# Editing an antibody Fv against a DUF718 protein

Target, a DUF718 domain-containing protein from Alphaproteobacteria (possibly a single domain of it): MMAAMNIVRMRVKPEREAEWLRFHRERDIGDFEGMTSLRVIRIGEHEYMVLGEWISMEALAATRPTMIAALDDFRDMLEELAEGGAVTDPRSGEVVIERLP

Starting antibody Fv: VH: EVQLVESGGGLVQPKGSLKLSCAASGFTFSDFNMNWVRQAPGKGLEWVARIDSGSLSYVTYYADSVKDRFTISRDDSQSMLYLQMNNLKTEDTAMYYCVRGPKPYWGQGTSVTVSS VL: DIQMTQSPASLSASVGETVTITCRASKNIFIFLAWFQQKQGKSPQLLVYNANKLADGVPSRFSGSGSGTQYSLKINSLQPEDFGSYYCQHAFSAPKTFGGGTKLEIK

The site centered on target residues E19 to T36, a largely acidic stretch of helix, loop and strand that also included F23 and R27. I55 and helical residues between A62 and M77 lay alongside. Antibody residues carry H: for the heavy chain or L: for the light chain and are numbered sequentially along each, while unprefixed residues belong to the target.

All structures and binding effects here were computed, and none was measured. Each step was made on the current lead, the best design up to that point, and compared with it.

1. L:A94P left predicted binding essentially unchanged. Alanine at this CDR-L3 position only grazed D28, whereas proline rested against it. The closer fit brought no clear benefit, and the starting design remained the current lead.

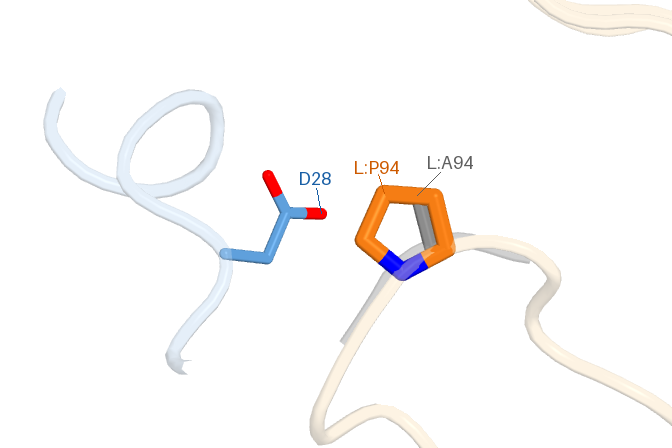
L:A94P beside D28, with the old side chain in gray, the new one in orange and target residues in blue. The close-ups each come from a single predicted structure, whose polar contacts are dashed; the text goes by what most predictions agree on, which may be fewer bonds.

2. H:D31N was expected to enhance affinity, and it was carried forward. In CDR-H1, aspartate and asparagine alike just brushed E33, G34 and I55, so no new contact at that position explained the gain. Asparagine has a similar shape without the negative charge, which may have eased repulsion from E33. Elsewhere, an unfavorable approach between the positively charged L:K27 and R22 disappeared.

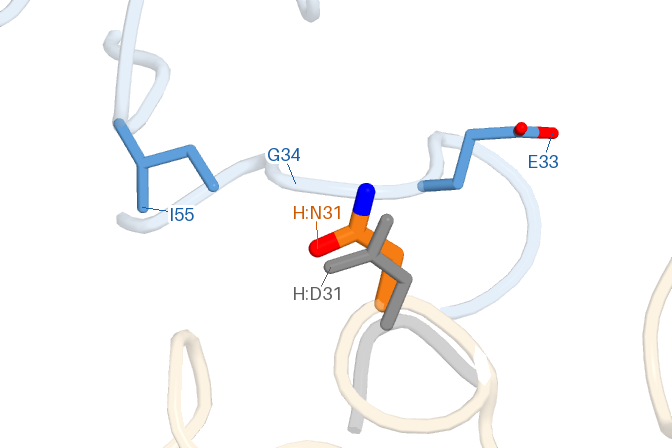
H:D31N with E33, G34 and I55.

3. Together, H:F32Y, H:S55R and L:K96Y greatly reduced predicted binding. In the current lead, H:F32 lay against E33, H:S55 hydrogen-bonded to the M35 backbone, and L:K96 formed salt bridges with D28 and D31. The variant could not be placed reliably on the target. Tyrosine cannot replace lysine's charge, a plausible cost, but no single edit could be blamed.

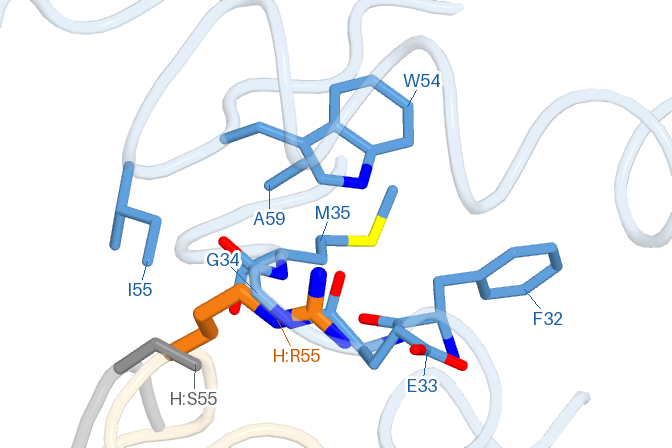
H:S55R laid onto the earlier design's pose, with target residues including E33, G34, M35 and I55.

4. The combination of H:L56R, L:S93K and L:K96Y was far inferior by the score, and its binding mode was uncertain. H:L56 in CDR-H2 had nestled against I29 and T36, a setting suited to a nonpolar side chain, and L:S93 had touched E26. This variant shared L:K96Y with the previous one, casting suspicion on the loss of that lysine without isolating it.

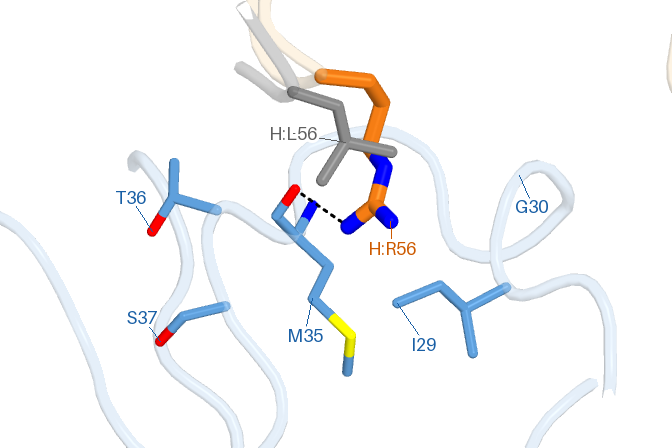
H:L56R with I29, T36 and neighboring target residues.

5. H:K103R, L:F32L and L:F92R were together expected to reduce affinity sharply. No dependable model of the complex emerged. Previously, H:K103 had paired with E33, L:F32 had contacted F23, R27 and D73, and L:F92 had lain across F23, E26 and R27. Putting arginine at L:92 may have brought a like charge next to R27, though the edits could not be separated.

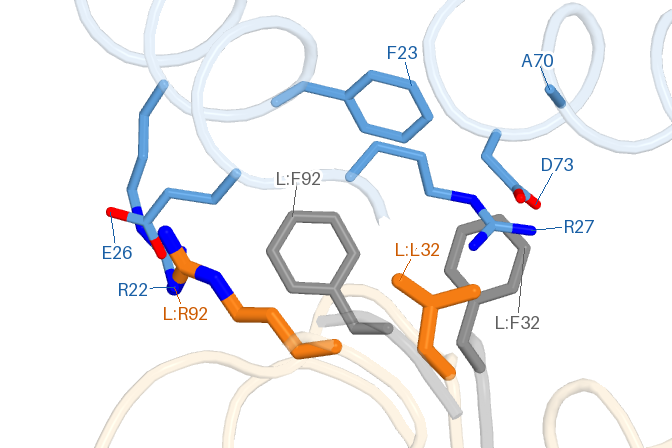
L:F92R and L:F32L laid onto the earlier design's pose, with target residues including F23, E26, R27 and D73.

6. With H:P102H, predicted binding was greatly reduced. This CDR-H3 proline had sat against D31, while histidine leaned on E33 and the neighboring H:K103 lost its salt bridge to that glutamate. L:F32 also shifted from D73 to A70, and L:F92 lost a backbone hydrogen bond to R27. Proline restricts the backbone, so it may have held the loop in a useful shape.

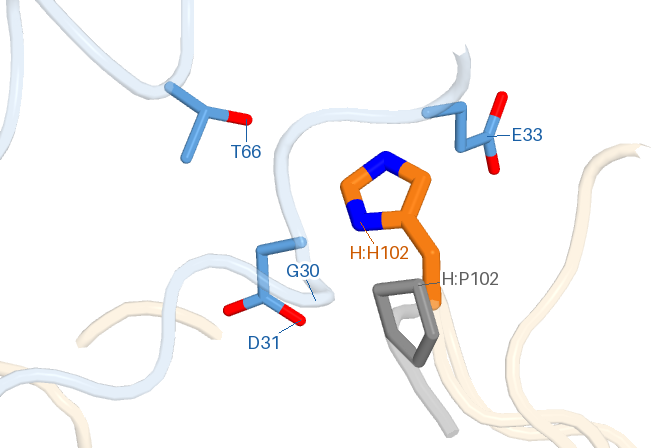
H:P102H with G30, D31, E33 and T66.

7. L:A91Y was inferior by the score. The backbone of this CDR-L3 alanine had hydrogen-bonded to R27. Tyrosine lost that bond and made only glancing contact with R27, D28 and D31, suggesting that its ring was too bulky for the backbone to stay in place.

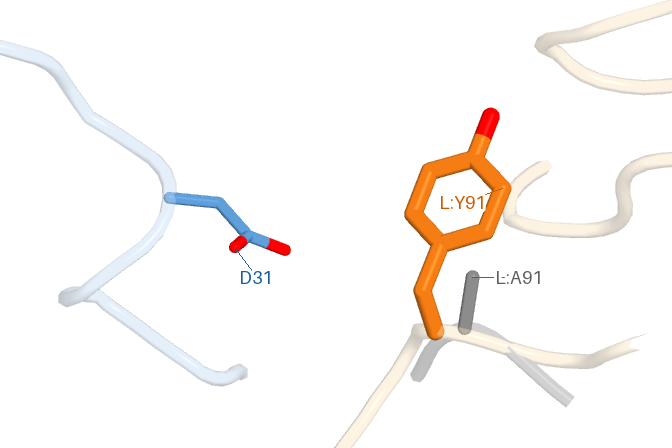
L:A91Y near D31.

8. L:F30Q reduced predicted binding by a large margin and left the antibody's placement unresolved. The CDR-L1 phenylalanine had been seated against E19, F23 and M77. A flexible, polar glutamine was probably a poor partner for the nonpolar F23 and M77. Because the edit came alone, it pointed directly to the importance of L:F30.

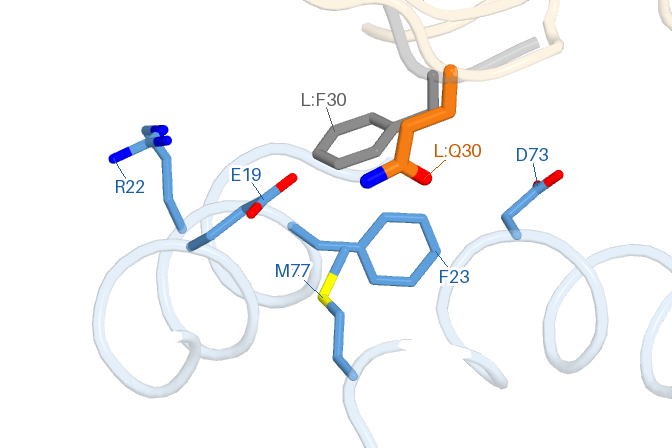
L:F30Q with E19, R22, F23, D73 and M77.

9. A variant carrying L:F30N, L:N50D and L:S93V was expected to reduce affinity greatly. L:N50 in CDR-L2 had made no consistent target contact, and L:S93 had rested on E26. There was no trustworthy complex to inspect, but another polar replacement for L:F30 could have been enough to explain the drop.

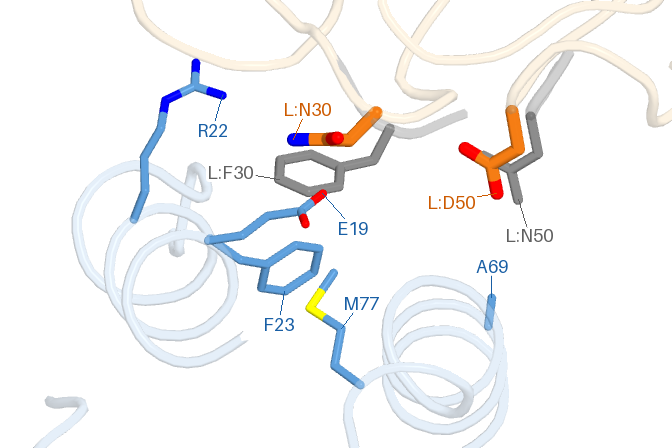
L:F30N and L:N50D laid onto the earlier design's pose, with E19, R22, F23, A69 and M77.

10. L:F30E, L:I31L and L:A91Y together proved far inferior by the score, again without a credible bound arrangement. Glutamate would have put a negative charge near E19 while removing the ring from F23 and M77. L:A91Y had already been unfavorable alone, so little could be learned about L:I31, which had contacted D73.

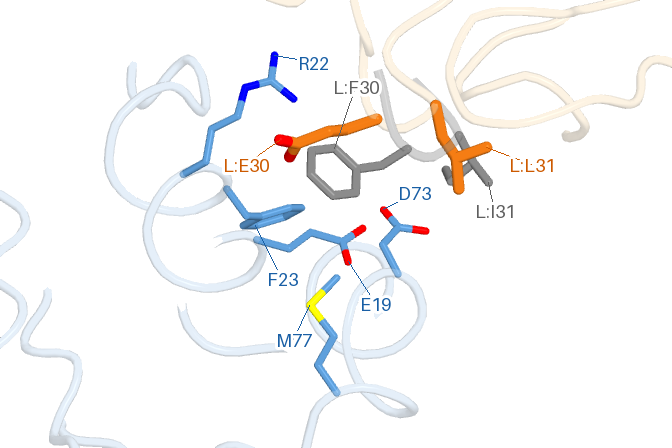
L:F30E and L:I31L laid onto the earlier design's pose, with E19, R22, F23, D73 and M77.

11. Predicted binding fell steeply with L:N28D, L:F92H and L:S93R. L:N28 had hydrogen-bonded to E19 and, through its backbone, to R22. Aspartate lost those bonds and faced E19 with a like charge. Histidine at L:92 kept the contacts with F23, E26 and R27 and the backbone pairing with D28, but lost the hydrogen bond to R27. Arginine at L:93 gained a salt bridge with E26, which evidently did not offset the rest.

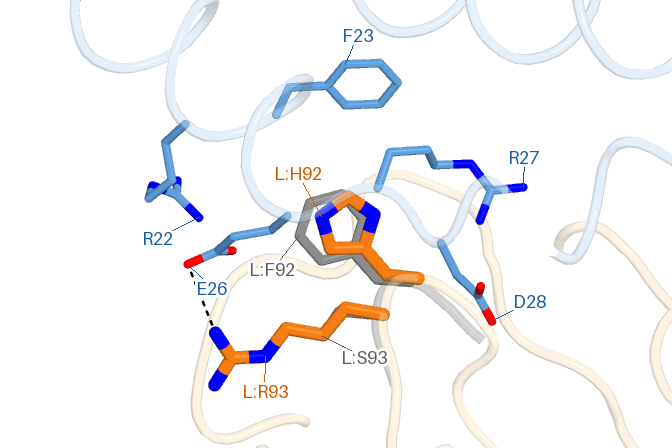
L:F92H and L:S93R with R22, F23, E26, R27 and D28.

12. On its own, H:S55R was expected to reduce affinity. The CDR-H2 serine had fitted against G34 and hydrogen-bonded to the M35 backbone. Arginine gave up both for contact with I55, and H:L56 came away from T36. The light chain also lost contacts with D73 and R27. Such a close approach to the target backbone seemed to need a small side chain.

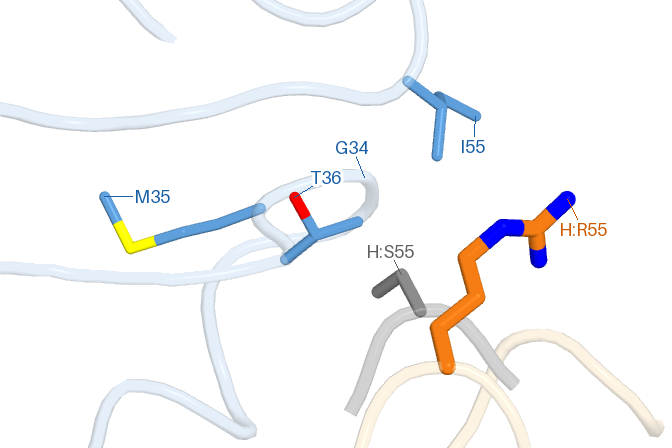
H:S55R with G34, M35, T36 and I55.

13. L:F30Y was inferior by the score. Tyrosine stayed on F23, reached D73 and hydrogen-bonded to R22, but no longer lay against E19 or M77. Nearby, L:K27 lost contact with R22, and L:N28 lost its bonds to E19 and R22. Keeping a ring cost less than glutamine had, yet the added hydroxyl apparently unsettled CDR-L1.

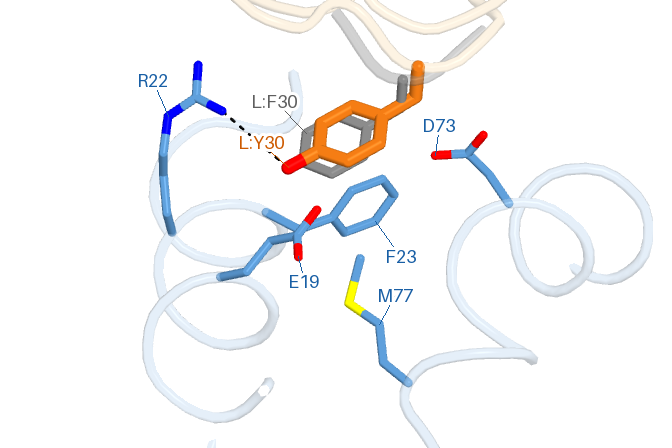
L:F30Y with E19, R22, F23, D73 and M77.

14. H:N33L, L:F32L and L:A91V together improved predicted binding, and this design became the current lead. Leucine at H:33 traded a hydrogen bond to the G30 backbone for packing against that glycine. Leucine at L:32 kept R27 and D73 but let go of F23. Valine at L:91 preserved the backbone bond to R27 that tyrosine had lost. H:P102 gained contact with E33, while L:I31 left D73 and L:F92 lost its hydrogen bond to R27. These aliphatic side chains may have fitted better as a set, but none could be credited individually. The result also showed that L:F32L, present in step 5, was acceptable in different company.

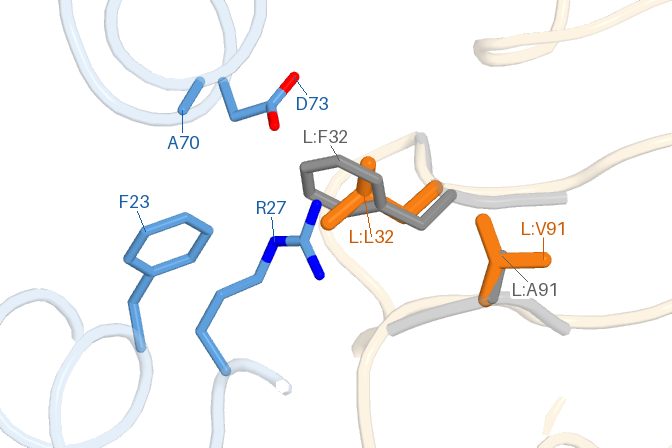
L:F32L and L:A91V with F23, R27, A70 and D73.

15. Predicted binding was about the same after L:S93N, so the edit was not kept. Asparagine maintained serine's contact with E26 and added a hydrogen bond to it. Polar groups must give up water to pair with each other, which may be why the new bond brought no clear gain.

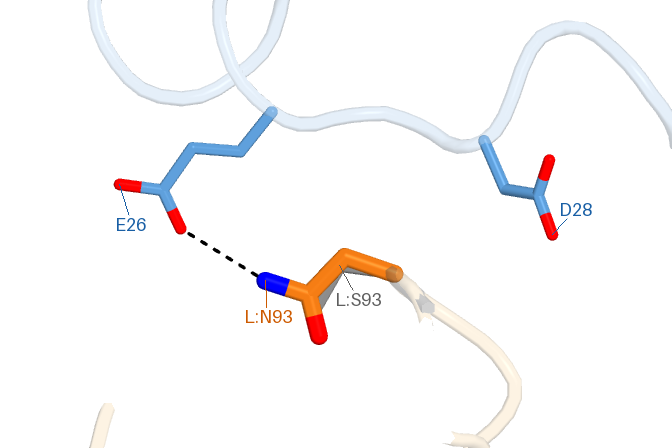
L:S93N with E26 and D28.

16. H:P102W was expected to reduce affinity. Proline had been lying against D31 and E33. Tryptophan stayed on D31, hydrogen-bonded to its backbone and reached T66, but it left E33, and L:V91 lost its bond to R27. As with histidine, an aromatic ring seemed a poor substitute for the compact, rigid proline.

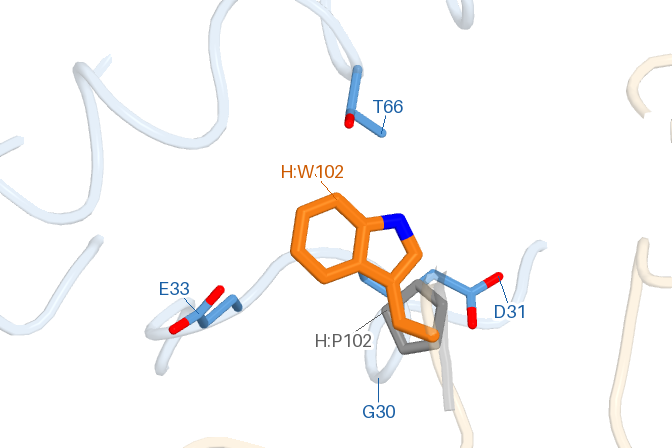
H:P102W with G30, D31, E33 and T66.

17. H:N31D, H:L56M and L:F92W in combination were far inferior by the score, and the complex could not be modeled with confidence. The first edit reversed step 2, restoring a negative charge near E33. The others put a more flexible side chain where H:L56 had met I29 and T36, and a larger ring where L:F92 had met F23, E26 and R27. Their separate effects remained unknown.

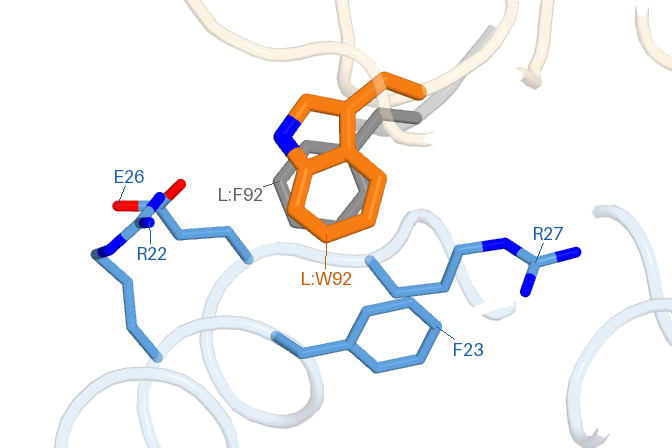
L:F92W with R22, F23, E26 and R27.

The best design overall came from step 14 and carried H:D31N, H:N33L, L:F32L and L:A91V. It was superior to the start by the score, and its interface was predicted with confidence.

Final antibody Fv: VH: EVQLVESGGGLVQPKGSLKLSCAASGFTFSNFLMNWVRQAPGKGLEWVARIDSGSLSYVTYYADSVKDRFTISRDDSQSMLYLQMNNLKTEDTAMYYCVRGPKPYWGQGTSVTVSS VL: DIQMTQSPASLSASVGETVTITCRASKNIFILLAWFQQKQGKSPQLLVYNANKLADGVPSRFSGSGSGTQYSLKINSLQPEDFGSYYCQHVFSAPKTFGGGTKLEIK

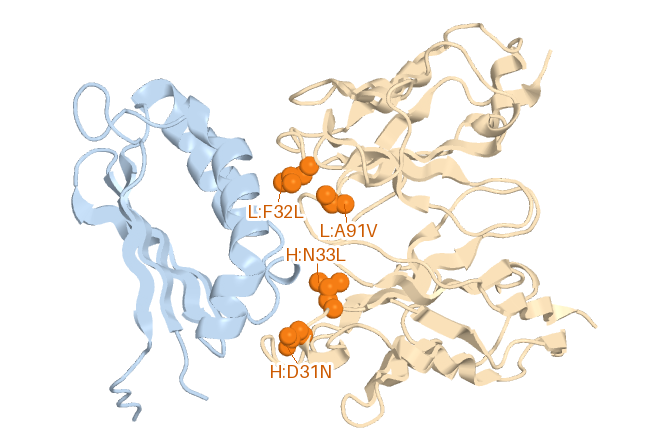
The whole final complex, with the target in pale blue, the antibody in pale orange and the side chains that differ from the start as orange spheres.

## What this target wants

The predictions favored phenylalanine at L:30 against F23 and M77, a small serine at H:55 beside G34 and M35, and proline at H:102 against D31 and E33. They preferred neutral asparagine to aspartate at H:31. Leucines at H:33 and L:32 with valine at L:91 were favored as a group.

The acidic part of the site was met by H:R50 at D28, L:K96 at D28 and D31, and H:K103 at E33. Nonpolar H:L56 covered I29 and T36, L:F92 lay across F23, E26 and R27, and L:N28 hydrogen-bonded to E19. Keeping these looked prudent, though none was tested alone.

The predictions argued against polar groups at L:30, aromatic rings at L:91 or H:102, and arginine at H:55. L:93 and L:94 tolerated modest changes without clear benefit. New hydrogen bonds and salt bridges did not make up for disturbing the existing fit.